Biochemist: The target is a phosphopantetheine-binding protein from Bacillales, and the binder is a 74-residue minibinder.

Target sequence: ALKGDKAGSAVYVAPRNDVETKLVRLWEDVLHQENIGVYDSFFDIGGHSLKAMKVLTLVQRAFQVEVPLSVLFEQQTIAALAVYIEQAEKSSQVVIPKAPTAADYPLSPAQQ

Starting design: SGKRKYSEKAAEFYIDAIAELVEKAEEAGDDPELFERLKAILKEIRESPNPREALENLSDEQMAIIDRAYRRYA

Co-folded model of the target and the binder:
């Protein structure tokens, strides 16, 4: 147990694929935290305007996709952002057409 | 028509992000038109009786201006 605070989701969920794993690392670096769960809201675990911009800049560079600033304020979680990134990669049709099979899920609740 | 919904906390931080982009655009001084357009957007939001609702109802063009500034200055 880290310190018994629960600023985000009540339940910790670890990253489940490569995209989520990279996102956790980026968020932990920017927020200076450990054990960020994929359903934790960015704004409940210490995120604010300056850190949101920094995180999205790093995400766009790491994944070579464009992510509008509004997406983080709408999606707020790593799980939802990962779905957005995967869809953006498919739309660009640039390099890697398919995700690893073991990490492939049909859908997460990010369709809002 | 505004399809987006933000909590009060998310809206406050988003408005703060727009304000930061206005400051960065002013400091850079390399695109006065973008700076003036950003400033106008922030003014519209802050002068609204309901800034969260104003943010939610920004046009697609206004959102694109914010994203252009973000890509350039952030």
């Amino acid at each position: 147990a880290l310190k018994g605070d629960k600023a985000g989701s009540a339940v910790y969920v670890a990253p489940r694929n490569d995209v989520e794993t990279k996102l956790v690392r980026l968020w932990e670096d920017v927020l200076h935290q450990e054990n960020i769960g994929v359903y934790d809201s960015f704004f409940d675990i210490g995120g604010h305007s300056l850190k949101a911009m920094k995180v999205l800049t790093l995400v766009q560079r790491a994944f070579q996709v464009e992510v509008p600033l509004s997406v983080l304020f709408e999606q707020q979680t790593i799980a939802a952002l990962a779905v957005y990134i995967e869809q953006a990669e498919k739309s660009s049709q640039v390099v890697i057409p398919k995700a690893p099979t073991a990490a492939d899920y049909p859908l997460s609740p990010a369709q809002q | 028509s505004g399809k987006r919904k933000y909590s009060e906390k998310a809206a406050e931080f988003y408005i703060d992000a727009i304000a930061e982009l206005v400051e960065k655009a002013e400091e850079a001084g390399d695109d006065p038109e973008l700076f003036e357009r950003l400033k106008a957007i922030l003014k519209e939001i802050r002068e609204s009786p309901n800034p969260r609702e104003a943010l939610e109802n920004l046009s697609d063009e206004q959102m694109a201006i914010i994203d252009r500034a973000y890509r350039r200055y952030a």

How does the starting design sit on the target?

Structural biologist: Mainly through helices 1 and 4. On helix 1, K9 and F13 lie against target F43, with K9 also pairing with D44 and F13 touching H48. Binder Y14 meets target L69, S70 and F73, while A17, E20 and L21 cover the target's S49, L50 and M53. On helix 4, D67 touches target P68 and hydrogen-bonds to the L69 backbone, and Y70 reaches target M53, L56, Q60 and L69. From the binder's loops, Y6 rests on target F73 and E74, and A74 on M53.

All structures and outcomes here are computed, by comparing predicted interfaces, rather than measured.

Biochemist: Binder G29 is in a loop, with no lasting target contact. Does G29A improve or worsen binding?

Structural biologist: Neither; it looks neutral in the prediction. Alanine makes no lasting contact either, so the starting design remains the parent sequence, the one we build on and compare against.

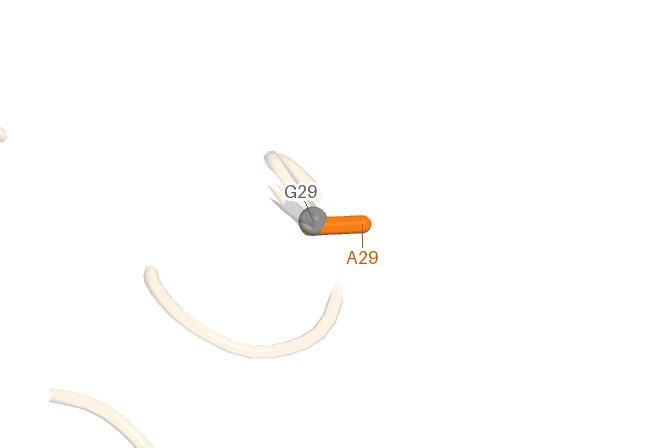
G29A, with the old binder laid onto the new pose, the old residue gray and the new orange; target residues, blue in close-ups, are too distant to appear. Only one of the repeated predictions is pictured each time, with dashes for its possible hydrogen bonds; the text counts only contacts that most of the models share.

Biochemist: On helix 1, F13 lies against target F43 and H48. What would you expect F13S to do to binding strength?

Structural biologist: Probably nothing. Serine is modelled touching both residues, which suggests that the aromatic ring is dispensable. The parent sequence keeps F13.

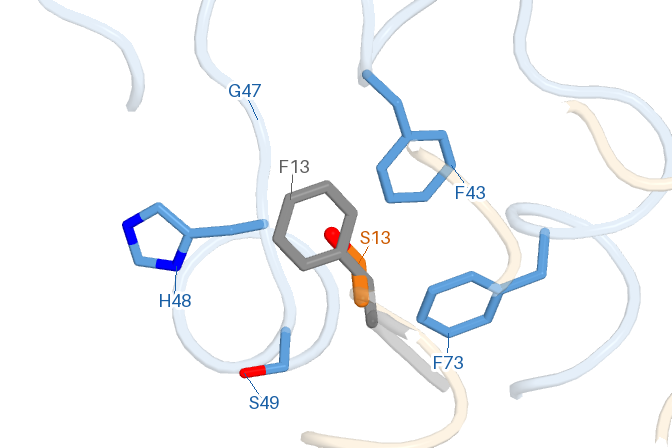
F13S, with target F43, G47, H48, S49 and F73.

Biochemist: Farther along that helix, E20 rests on target L50 and M53. How's binding affected by E20Y?

Structural biologist: Positively, according to the prediction. Tyrosine covers the same residues, and its ring probably suits those greasy side chains better than a charged carboxylate does. Elsewhere, binder K9 gains a hydrogen bond to the target's F43 backbone, while A17 loses touch with target S49. This variant becomes the parent sequence.

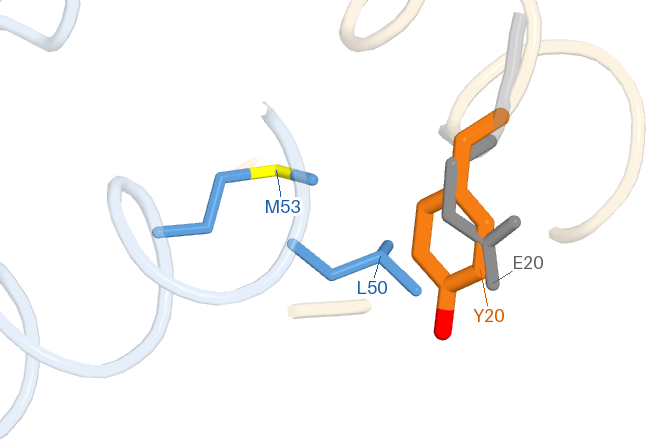
E20Y, beside target L50 and M53.

Biochemist: In that parent sequence, Y70 on helix 4 touches target M53 and L69 and hydrogen-bonds to Q60. Does Y70A sacrifice binding strength?

Structural biologist: No, predicted strength improves greatly. Alanine keeps only the L69 contact, so the contacts alone don't explain the gain. Perhaps the bulky ring prevents the helix from settling comfortably against the target. The parent sequence now carries both E20Y and Y70A.

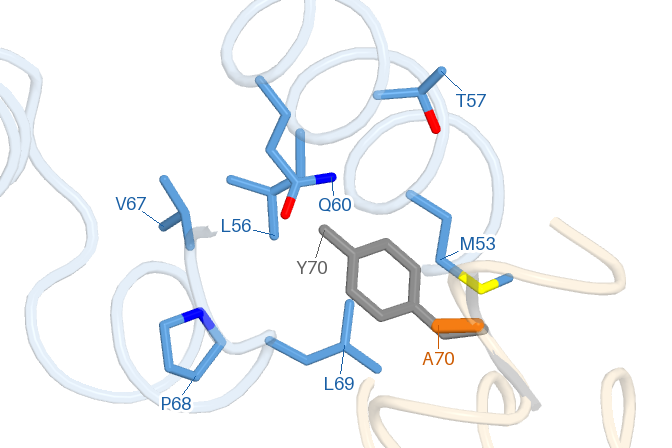
Y70A, among target residues including M53, L56, Q60 and L69.

Biochemist: A10, on helix 1, sits against target F43. Is A10Y harmful or helpful to the complex?

Structural biologist: Very harmful, by the prediction, which no longer places the binder reliably. The likely reason is that alanine fills a space too tight for tyrosine. A10 stays.

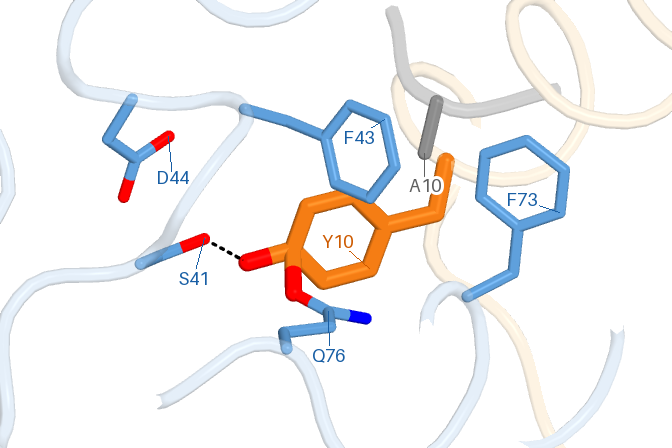
A10Y, with target S41, F43, D44, F73 and Q76.

Biochemist: R71 on helix 4 forms a salt bridge with target E66. Describe how the R71H variant binds compared with the parent sequence.

Structural biologist: It is predicted to bind more weakly. Histidine loses the salt bridge and only grazes target Q60. Being shorter and mostly uncharged at neutral pH, it is probably a poor partner for that glutamate, so arginine is retained.

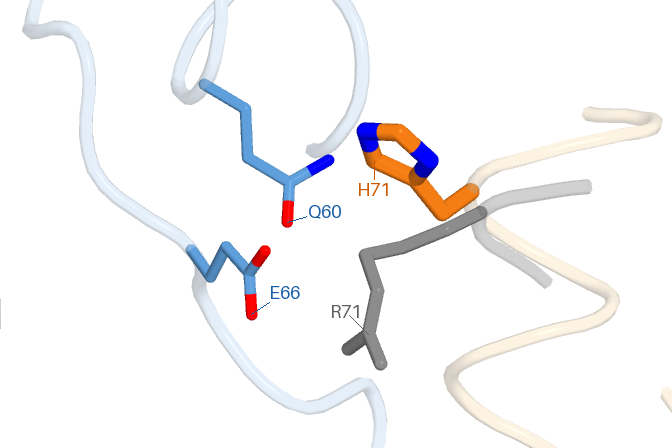
R71H, with target Q60 and E66.

Biochemist: K9 on helix 1 lies along target F43, hydrogen-bonds to its backbone and forms a salt bridge with D44. Can you tell me whether K9R improves or worsens binding?

Structural biologist: Neither; the computed result is about level. Arginine keeps the salt bridge but gives up the F43 contacts, while binder F13 picks up target F73. Preserving the positive charge may be enough here. The parent sequence is unchanged.

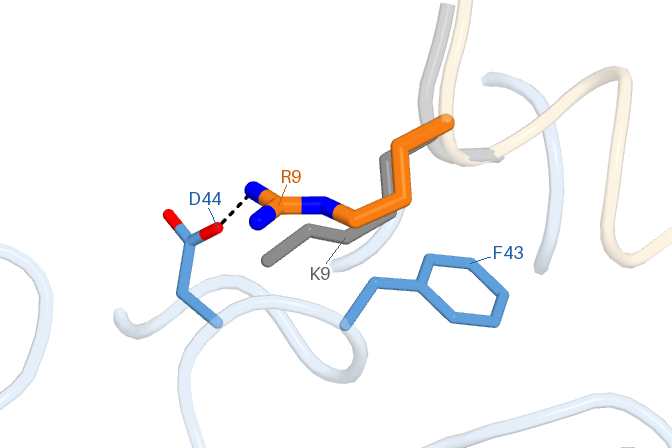
K9R, beside target F43 and D44.

Biochemist: Back to binder A10 and its contact with target F43. What do you expect from A10F, if anything?

Structural biologist: Probably much weaker binding, and the prediction finds no trustworthy arrangement for the complex. Phenylalanine lacks tyrosine's hydroxyl yet also fares badly, which points to the ring's bulk as the trouble. Alanine stays.

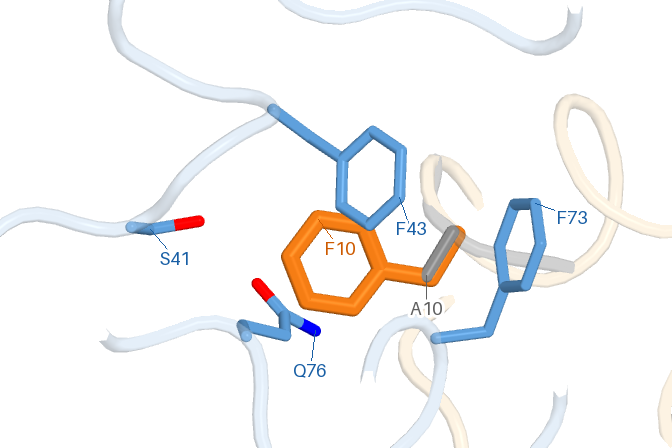
A10F laid onto the earlier design's pose, with target S41, F43, F73 and Q76.

Biochemist: In the parent sequence, F13 touches target F43 and H48, and its backbone hydrogen-bonds to S49. How does F13D affect binding?

Structural biologist: Very negatively, as modelled. Aspartate keeps only the F43 contact. The salt bridge from binder K9 to target D44 also goes, as does a hydrogen bond from the binder's K5 backbone to target E74. Serine is tolerated here, albeit in the starting design, so I suspect the negative charge more than the missing ring: a carboxylate is costly to bury. The swap is dropped.

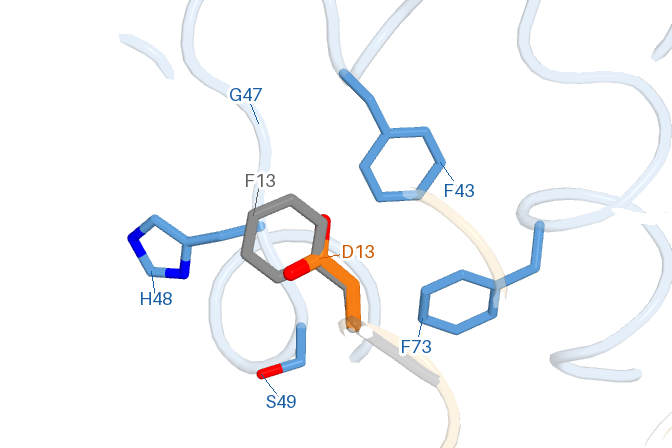
F13D, with the old binder laid onto the new pose, near target F43, G47, H48, S49 and F73.

Biochemist: Its neighbor Y14 spans target L69, S70 and F73. Does Y14I cost binding strength?

Structural biologist: Yes, a great deal of predicted strength is lost. Isoleucine reaches only F73. Binder M63 gains a contact with target S70, but K5 and Y6 let go of target E74, and K9 no longer nestles against F43. A shorter, branched side chain apparently cannot cover this patch as tyrosine does, so Y14 is kept.

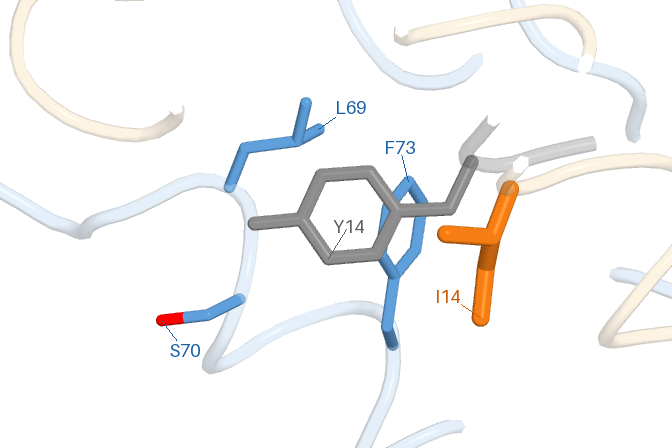
Y14I, with target L69, S70 and F73.

Biochemist: F35, on binder helix 2, has no consistent contact with the target. Does F35Y help or harm the complex?

Structural biologist: Neither; it is predicted to be roughly neutral. Tyrosine also stays off the interface, and the binder seems to accommodate the extra hydroxyl. The swap isn't carried forward.

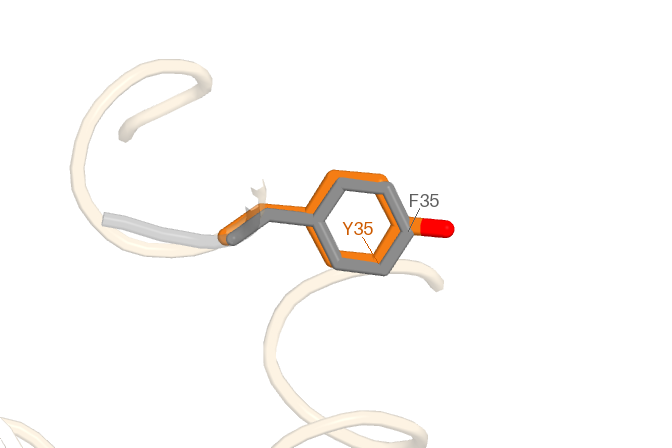
F35Y, with no target residue near enough to be drawn.

Biochemist: I66 on helix 4 just brushes target L69. How does the I66F variant compare with the parent sequence?

Structural biologist: Its predicted binding is far weaker. Phenylalanine likewise only brushes L69, and the binder's K5 backbone loses its hydrogen bond to target E74. That hardly explains so large a drop, though the ring might disturb the packing of the binder's own helices. I66 remains.

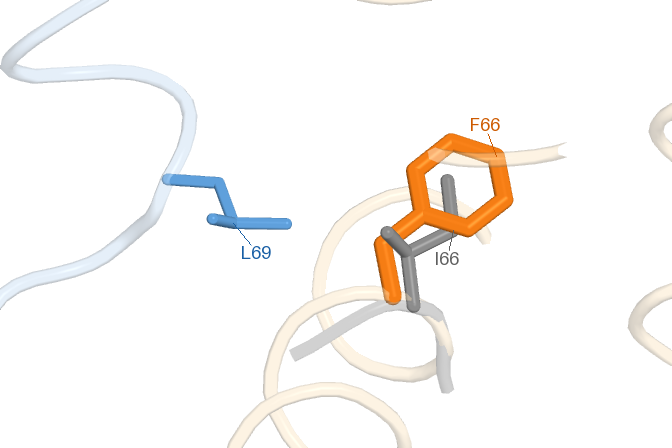
I66F, beside target L69.

Biochemist: Return to binder R71 and its salt bridge with target E66. Does R71K improve or worsen binding?

Structural biologist: It worsens it in the prediction, even though lysine keeps the salt bridge. Taken with the histidine variant, this suggests that charge is only part of the requirement, and that arginine's reach or its broad guanidinium group also matters. The parent sequence keeps R71.

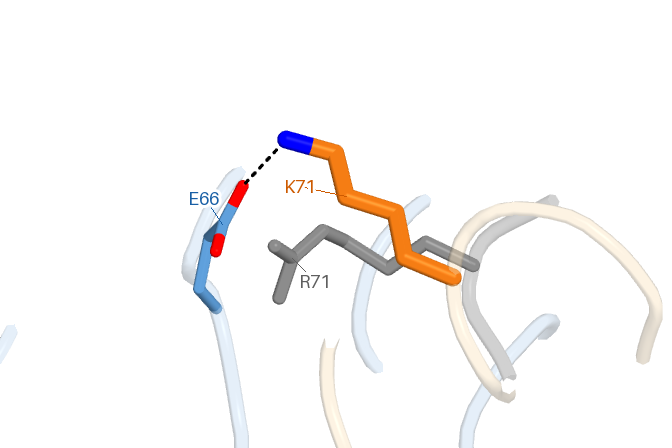
R71K, with target E66.

Biochemist: L21 on helix 1 leans on target M53. What would you expect L21Y to do to the strength of binding?

Structural biologist: Probably weaken it severely. The modelled placement is too uncertain to read new contacts from. Tyrosine may be too long and rigid for the space that leucine occupies, so leucine stays.

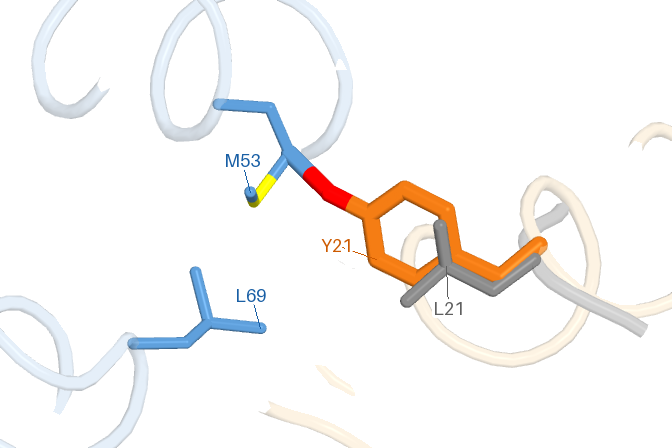
L21Y, with target M53 and L69.

Biochemist: R4, in the binder's N-terminal loop, makes only glancing contact with target S70 and E74. How's binding affected by R4G?

Structural biologist: Negatively, and by a large predicted margin. Glycine has no stable target contact. The backbone hydrogen bonds from binder K5 to target E74 and from binder F13 to target S49 both give way to simple packing. Glycine may loosen the loop, or the loss of positive charge near E74 may matter; this variant can't separate the two. R4 is retained.

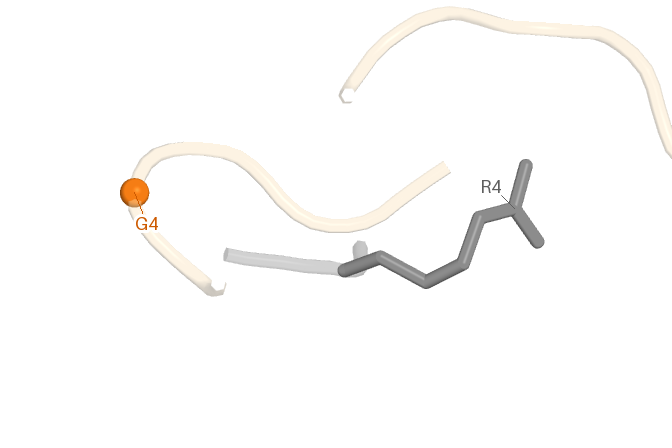
R4G, with the old binder laid onto the new pose and no target residue close enough to be drawn.

Biochemist: D16 on helix 1 lightly touches target S49. Does D16T sacrifice binding strength?

Structural biologist: No, predicted strength is preserved. Threonine sits more fully against S49, and binder M63 gains a contact with target S70, but these seem to add little. The parent sequence keeps D16.

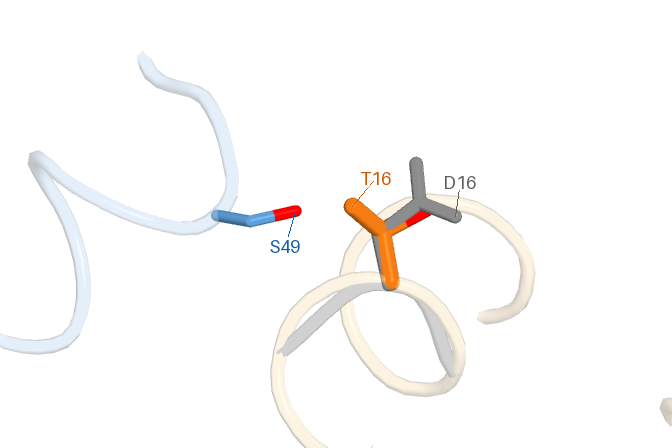
D16T, with the old binder laid onto the new pose, beside target S49.

Biochemist: Which design comes out best overall?

Structural biologist: The one carrying E20Y and Y70A. It is predicted to bind far better than the starting design, and its interface is modelled with confidence.

Final design: SGKRKYSEKAAEFYIDAIAYLVEKAEEAGDDPELFERLKAILKEIRESPNPREALENLSDEQMAIIDRAARRYA

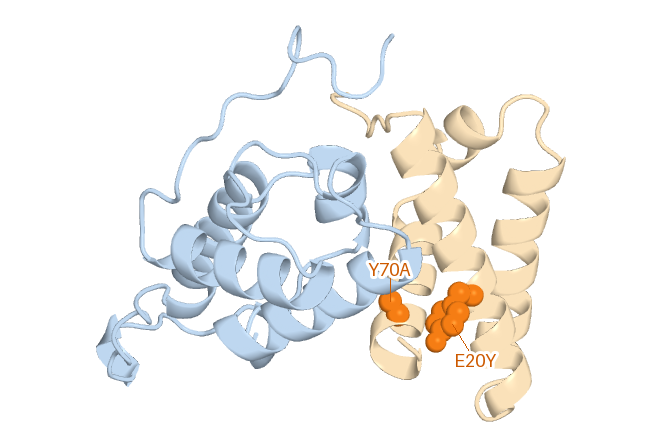
The whole final complex, with the target pale blue, the binder pale orange and the side chains changed by E20Y and Y70A as orange spheres.

Biochemist: So what does this target want from a binder?

Structural biologist: The predictions favor close hydrophobic packing by helices 1 and 4, flanked by charge pairs. On helix 1, they favor tyrosine at 14, across target L69, S70 and F73, and at 20, over target L50 and M53. They prefer a small alanine at 10 against target F43, leucine at 21 against M53, and either lysine or arginine at 9 for target D44. Binder position 13 appears to accept phenylalanine or serine.

On helix 4, they favor alanine over tyrosine at 70, next to target L69, and arginine specifically at 71, opposite target E66. Binder D67 hydrogen-bonds to the target's L69 backbone, and the binder loop from K5 to S7 meets target F73, E74 and Q76, though no variant tests those positions.

The predictions argue against aromatic rings at binder position 10, tyrosine at 21, aspartate at 13 and isoleucine at 14. They also favor keeping binder R4 and I66, however slight their direct contacts. Added bulk seems to pay only where there is room for it.